The target is the carrier domain of the highly reducing polyketide synthase AFT9-1 from Alternaria alternata.

Target sequence: TRDFEKISQLMALWIGEKVANLVAADASEVDLGSSIADFYVDSLIIIELRNWINRELQASIFIPETMESQNLLSLGAKVASRS

Starting minibinder: MSEEEKEALKERLRADFLRKAERNRLGLIQIRKEAEAGLPPEEVEALLEQNERVYARDVRLIEQGIREVDAQ

Modelled complex:
Amino acid sequence: TRDFEKISQLMALWIGEKVANLVAADASEVDLGSSIADFYVDSLIIIELRNWINRELQASIFIPETMESQNLLSLGAKVASRS
Amino acid sequence: MSEEEKEALKERLRADFLRKAERNRLGLIQIRKEAEAGLPPEEVEALLEQNERVYARDVRLIEQGIREVDAQ
Repeated sequence: TRDFEKISQLMALWIGEKVANLVAADASEVDLGSSIADFYVDSLIIIELRNWINRELQASIFIPETMESQNLLSLGAKVASRS
Repeated sequence: MSEEEKEALKERLRADFLRKAERNRLGLIQIRKEAEAGLPPEEVEALLEQNERVYARDVRLIEQGIREVDAQ
């Protein structure tokens, strides 16, 4: 569980960095406690993010899960559990 | 704030509106492509609803910004 928590945080940070790149924002402006849906993320970004997670983090994540995750940390945990 | 400064700010807001409208259009095109590639209908619907929600919020904020500039 300690390793899982570390992997979850790493996934959340990598996902956060990817989101910042997709919205052309500084990575320091991405709050890991924010939801993807509330962070000015449109459908183009959501589709690219899901594809990137599947491809690069090797986790099968559904479109609603990326939009409905409570925050980046919870999405990171889902990704870690499926990677 | 001068009338020239007000018009410059409103032109920036109008340009932002055009960018948001273009992203909305591109989002609909990409959602159609995902549907054609097999994305399940319930996921397509979720993307359409998100696209609509984000665009409606963007338009509302831009319209409010224009009204606030006019009130200066």

All structures and binding outcomes here were computed, not measured in an experiment.

The first step put arginine in place of Ala46 and glutamate in place of Asp70, both in the binder's second helix. Ala46 grazed the target's Met67, while Asp70 had no lasting contact. Predicted binding was weaker, and the variant could not be placed reliably on the target. Arginine may have been too bulky, though neither replacement was tested alone.

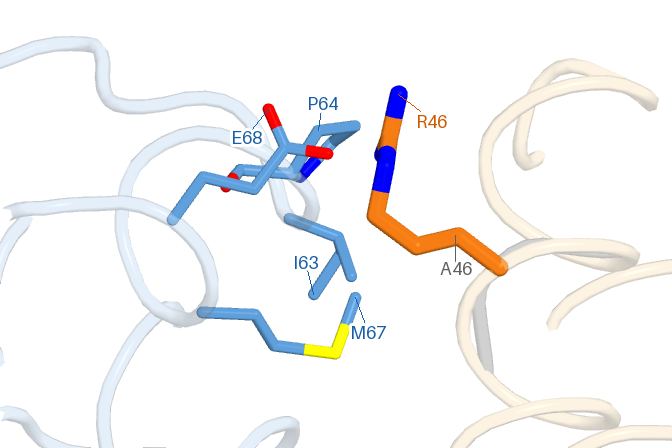
Arginine (orange) in place of Ala46 (gray), overlaid on the earlier pose, with target Ile63, Pro64, Met67 and Glu68 in blue. Here and below, any dashes link polar atoms that lie close in one sampled model; a bond that most other predictions lack is treated as absent in the text.

Next came isoleucine in place of Leu26, in the first helix, and arginine in place of Glu43, in the second. Leu26 brushed target Leu44; Glu43 lay against target Phe62, Ile63 and Pro64 and hydrogen-bonded to the Ile63 backbone. The pair was computed to be unfavorable. No convincing pose emerged, perhaps because arginine's side chain cannot accept that hydrogen bond.

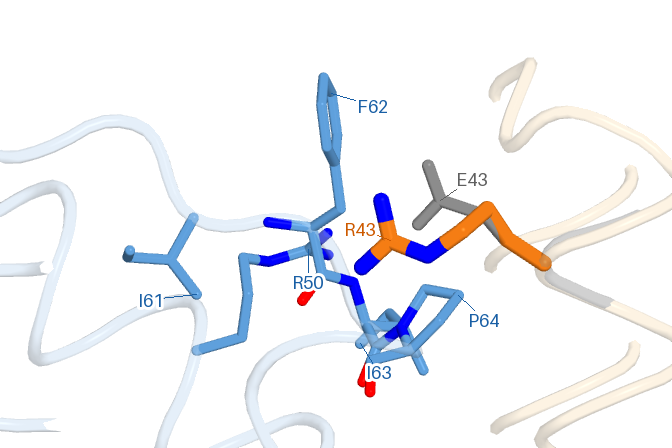
Arginine in place of Glu43, overlaid near target Arg50, Phe62, Ile63 and Pro64.

The third step combined methionine in place of Ile31, isoleucine in place of Leu47 and valine in place of Asp58. Ile31, in the first helix, touched target Ser43. In the second, Leu47 nestled among target Ser43, Ile46, Ile47 and Ile63, and Asp58 had no steady partner. The modelled interaction got weaker, leaving no dependable structure to show why.

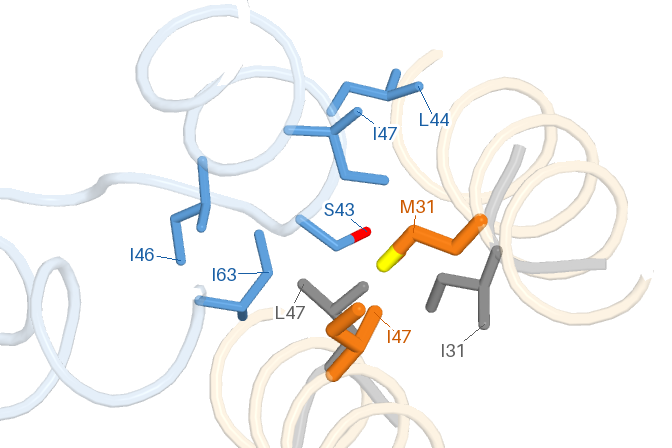
Isoleucine in place of Leu47 and methionine in place of Ile31, overlaid near target Ser43, Leu44 and Ile47.

Isoleucine in place of the binder's Leu47 was then tried alone, facing the same largely hydrophobic patch. It was expected to reduce affinity, and the pose was uncertain. Isoleucine matches leucine in size but branches nearer the backbone, so shape probably mattered.

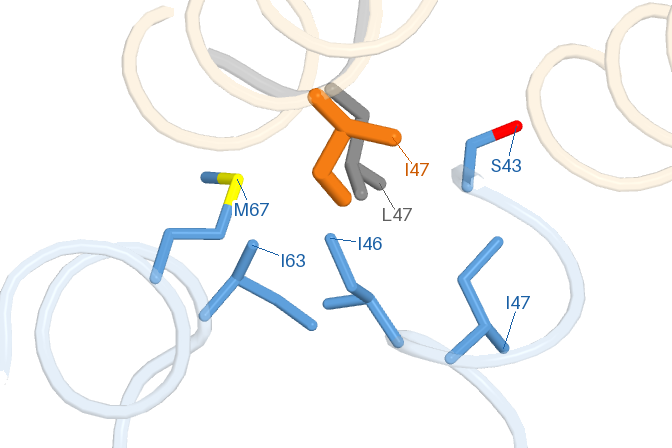
Isoleucine in place of Leu47, overlaid near target Ile46, Ile47 and Ile63.

Methionine in place of Ile31 returned alongside aspartate in place of the binder's Asn51, in the second helix. Both old residues touched target Ser43, the asparagine with a hydrogen bond. Predicted binding weakened, with no clear pose. The new negative charge may have been repelled by target Asp42.

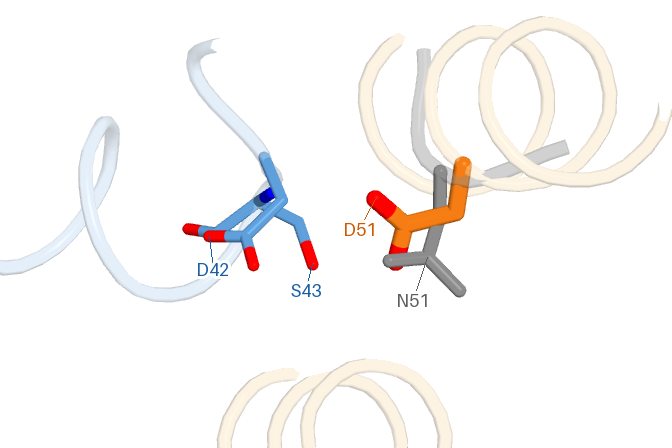
Aspartate in place of binder Asn51, overlaid near target Asp42 and Ser43.

Still working from the starting design, the sixth step put proline in place of Ala56, a second-helix residue without steady target contact. The modelled interaction got much stronger, and this became the running best. Pro56 also stayed off the target. Binder Asn51 traded its packing against target Ser43 for a hydrogen bond to that residue's backbone, and binder Val54 left target Asp42. Proline often bends helices and may have repositioned this one, but the contacts do not explain so large a gain.

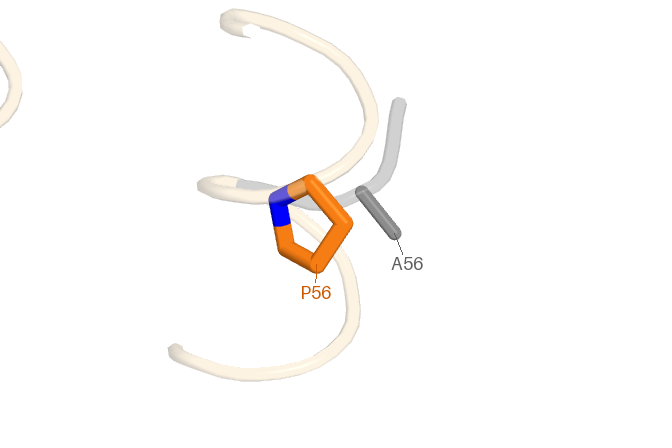
Proline in place of Ala56, with no target residue close enough to draw.

The Pro56 design then received arginine in place of Gln30, aspartate in place of Glu34 and histidine in place of Glu43. From the first helix, Gln30 rested on target Leu44 and Ile47, while Glu34 touched target Ile47 and formed a salt bridge with target Arg50. Glu43 held the target's Ile63 backbone. The set was computed to be strongly unfavorable and gave no reliable pose, possibly because both polar links were disturbed.

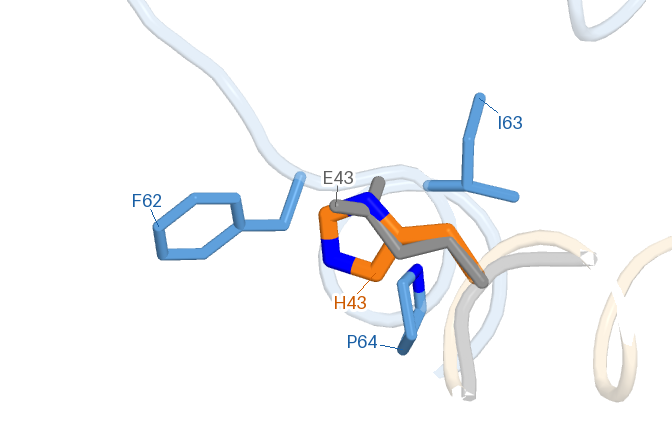
Histidine in place of Glu43, overlaid near target Phe62, Ile63 and Pro64.

Aspartate in place of Glu34 was next paired with methionine in place of Glu43, again changing the partners of target Arg50 and Ile63. Predicted binding was far weaker, and the placement doubtful. Aspartate's reach may have been too short, and methionine is a poor hydrogen-bond acceptor.

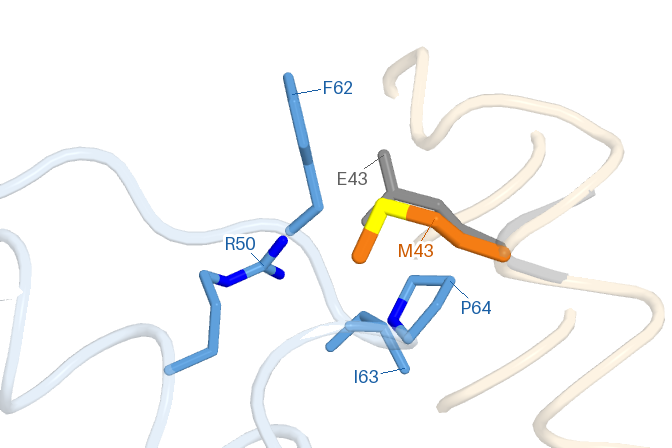
Methionine in place of Glu43, overlaid near target Arg50, Phe62, Ile63 and Pro64.

The ninth step put aspartate in place of Gly27, a first-helix residue skimming target Leu44, and tryptophan in place of Ala46, which lightly touched target Ile63, Pro64 and Met67. This was expected to reduce affinity sharply. No trustworthy pose resulted; either site may have lacked room for a larger residue.

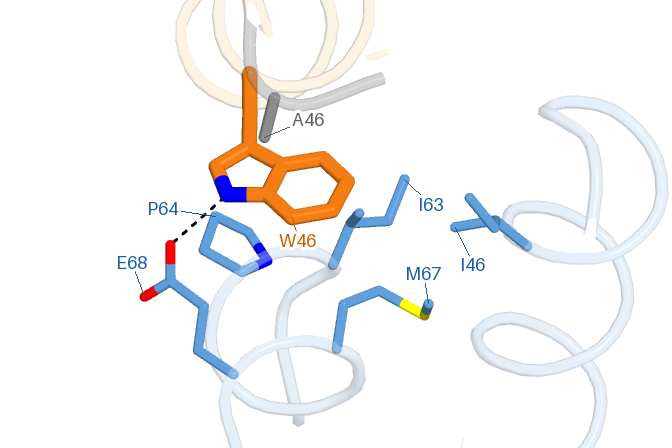
Tryptophan in place of Ala46, with target Ile63, Pro64 and Met67.

Tyrosine in place of Gln30 changed just one side chain, which lay across target Leu44 and Ile47. The modelled interaction became much weaker and lost its defined pose. Although those neighbors are hydrophobic, a rigid ring probably fitted them less well than slender, flexible glutamine.

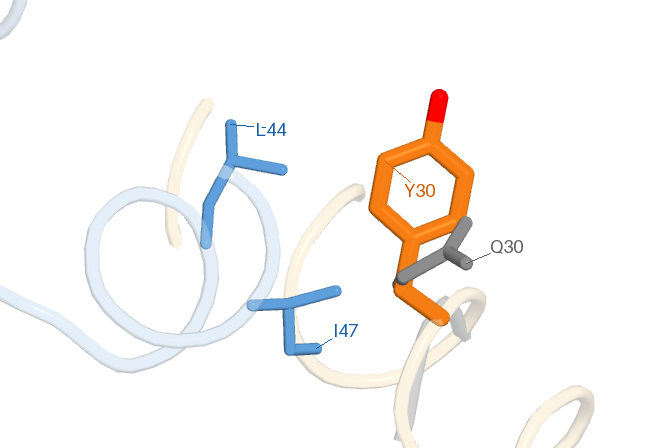
Tyrosine in place of Gln30, with target Leu44 and Ile47.

Then came arginine in place of Glu34, the salt-bridge partner of target Arg50, and asparagine in place of Arg57, which leaned on target Tyr40 from the second helix. The combination was computed to be highly unfavorable, with no settled pose. Repulsion from target Arg50 and a shorter reach toward Tyr40 are both plausible causes.

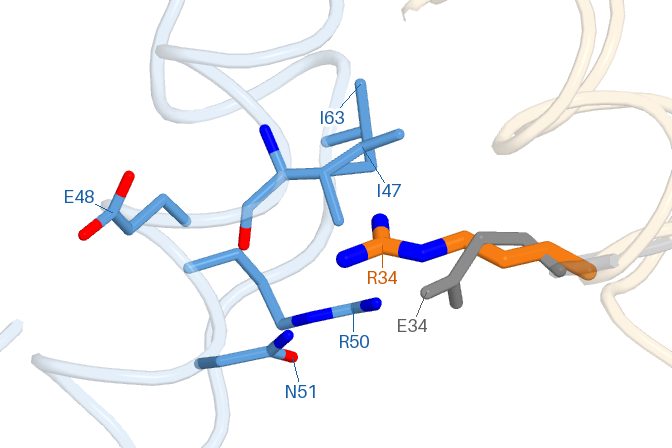
Arginine in place of Glu34, overlaid near target Ile47, Arg50 and Asn51.

The twelfth step used methionine in place of Leu26, isoleucine in place of Glu43 and methionine in place of Arg57. The old residues met the target at Leu44 (faintly), Phe62 through Pro64, and Tyr40, respectively. Predicted binding fell steeply, and the complex was poorly defined. Isoleucine's inability to keep glutamate's hydrogen bond may have contributed.

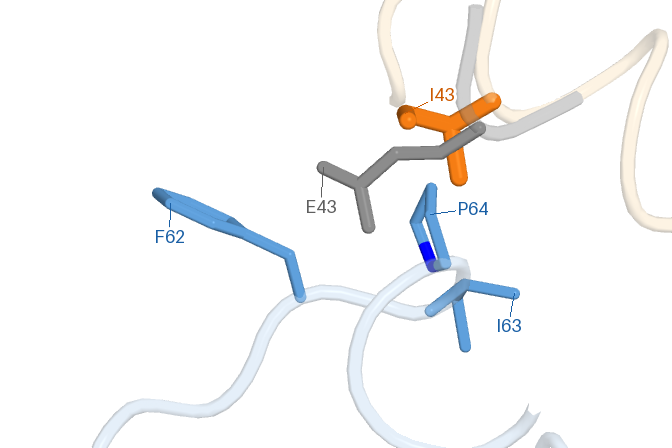
Isoleucine in place of Glu43, overlaid near target Phe62, Ile63 and Pro64.

In the first helix, methionine in place of Arg23 came with tyrosine in place of Ile31. Arg23 formed a salt bridge with target Asp42 and touched target Leu44; Ile31 sat against target Ser43. A large loss of affinity was predicted, without a credible pose. Methionine cannot pair with a charge, and tyrosine may have crowded the serine.

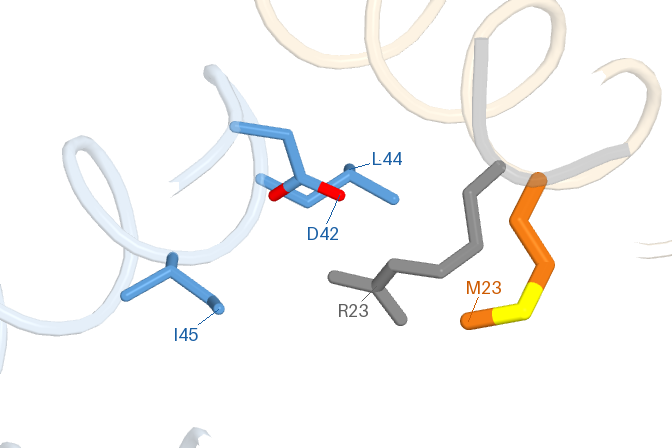
Methionine in place of Arg23, overlaid near target Asp42, Leu44 and Ile45.

Isoleucine in place of Leu47 was revisited on the Pro56 design, where leucine still contacted target Ser43, Ile46, Ile47 and Ile63. The modelled interaction got far weaker. The pose was again unresolved, reinforcing the inference that this patch suited leucine's shape.

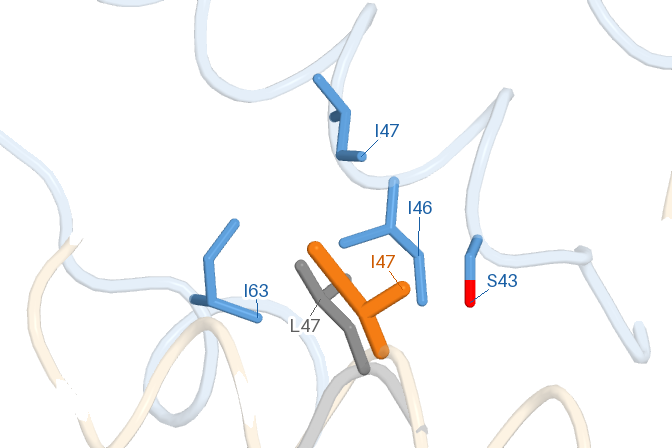
Isoleucine in place of Leu47, overlaid near target Ser43, Ile46, Ile47 and Ile63.

The next step put alanine in place of Lys33, a first-helix residue with no regular target partner, and histidine in place of Gln50, in the second helix. Gln50 hydrogen-bonded to the backbone of target Val41 and touched target Met67. The pair was expected to enhance affinity and joined the running best. His50 kept those contacts and added packing against target Asp42 and Ile46, though binder Leu47 lost its packing, and binder Asn51 its hydrogen bonds, with target Ser43. The ring's broader coverage is a likely reason, but it was not isolated.

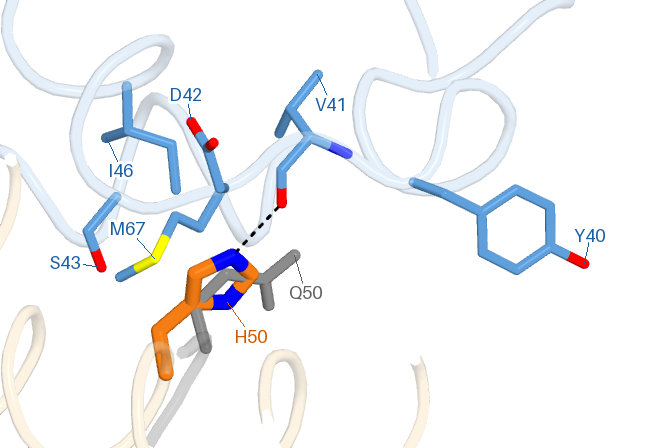
Histidine in place of Gln50, with target Val41, Asp42, Ile46 and Met67.

That design received threonine in place of Glu34, phenylalanine in place of Leu39 and proline in place of Leu47. Glu34 engaged target Ile47, Arg50 and Asn51, and Leu39, in the binder's loop, grazed target Arg50 and Ile63. Leu47 covered the isoleucine patch, its backbone hydrogen-bonding to target Ser43. Predicted binding was much weaker, with no reliable placement. Proline here may have both removed central packing and distorted the helix.

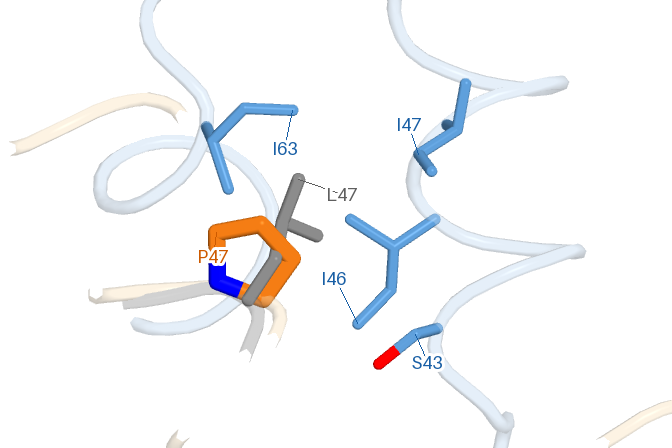
Proline in place of Leu47, overlaid near target Ser43, Ile46, Ile47 and Ile63.

Lysine in place of Ala33 was then combined with phenylalanine in place of both His50 and the second helix's Ile62. Of these binder residues, only His50 steadily touched the target, at Val41, Asp42, Ile46 and Met67. The step was computed to be favorable and became the running best. Phe50 gave up the hydrogen bond but packed against all those residues and target Ser43. Binder Asn51 regained target Ser43 and binder Val54 regained target Asp42, while Leu47 lost its backbone bond. The binder's Lys33 and Phe62 made no steady contact, so Phe50's packing may explain the gain, though indirect effects remain possible.

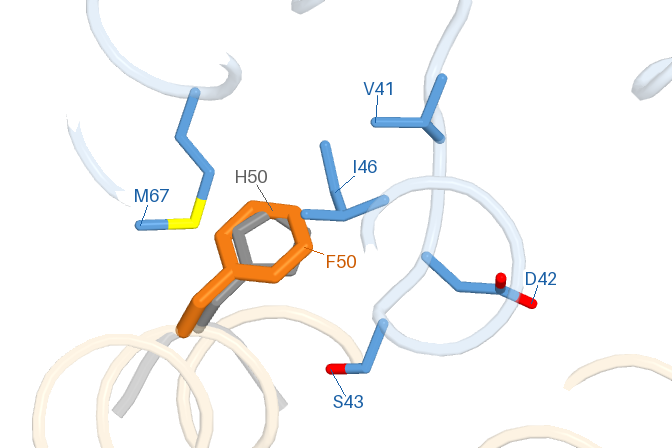
Phenylalanine in place of His50, with target Val41, Asp42, Ser43, Ile46 and Met67.

Next were glutamate in place of Gln30, glutamine in place of Phe50 and proline in place of the binder's Phe62. Gln30 lay on target Leu44 and Ile47, Phe50 had the packing just described, and Phe62 was off the interface. The modelled interaction got much weaker. Glu30 kept its neighbors, but Gln50 reached only target Met67 and the Val41 backbone. Binder Arg57 let go of target Tyr40 and Val41, while binder Tyr55 picked up target Asp42. Lost ring packing, added charge or a proline-distorted helix could each have been responsible.

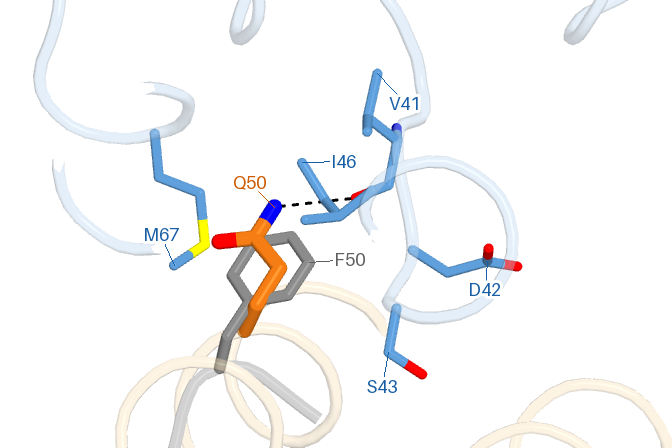
Glutamine in place of Phe50, with target Val41, Asp42, Ser43, Ile46 and Met67.

Glutamate in place of Ile29 altered a first-helix position with no persistent target contact. Predicted binding was essentially unchanged, and the running best stayed as it was. Glu29 found no partner either, which probably explains the indifference.

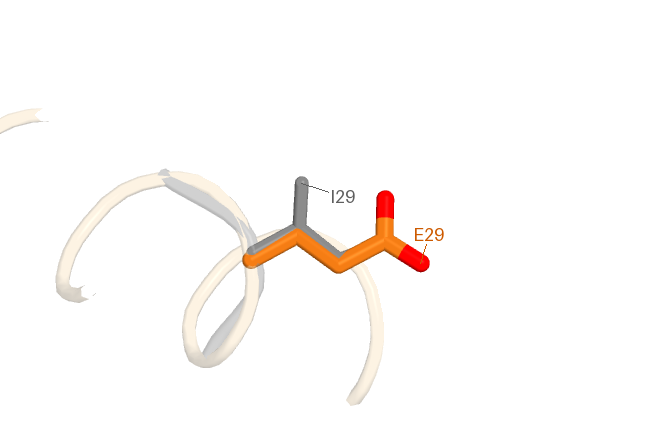
Glutamate in place of Ile29, with no target residue close enough to draw.

The best design overall came from the seventeenth step. It differed from the start by Phe50, Pro56 and Phe62, with far stronger predicted binding and a confidently modelled interface.

Final sequence: MSEEEKEALKERLRADFLRKAERNRLGLIQIRKEAEAGLPPEEVEALLEFNERVYPRDVRLFEQGIREVDAQ

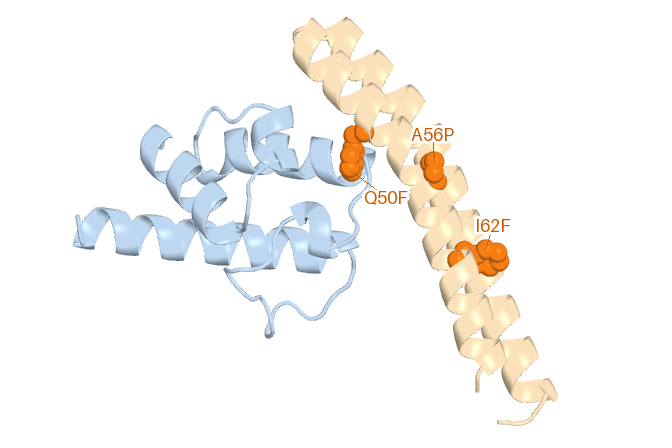
The final complex, with the target pale blue, the binder pale orange and side chains that differ from the start as orange spheres.

Against this target, the predictions favor a binder with a well-fitted hydrophobic center: leucine at position 47 against target Ile46, Ile47 and Ile63, and a ring at 50, preferably phenylalanine, between the target's Val41 loop and Met67. Around that center, they favor binder Arg23 paired with target Asp42, a slim Gln30 over target Leu44 and Ile47, and glutamates at 34 and 43 near target Arg50. In the final model, Glu43 held both that salt bridge and the target's Ile63 backbone. The binder's Asn51 on target Ser43, Val54 on target Asp42, and Arg57 and Leu61 on target Tyr40 completed the surface. Proline was favored at 56, outside the interface, for unclear reasons.

The predictions argue most directly against isoleucine at binder position 47 and tyrosine at 30. With less certainty, because the replacements came in groups, they also discourage larger residues at 27 or 46, aspartate at 51, proline at 47 or 62, and giving up the charged side chains at 23, 34, 43 and 57.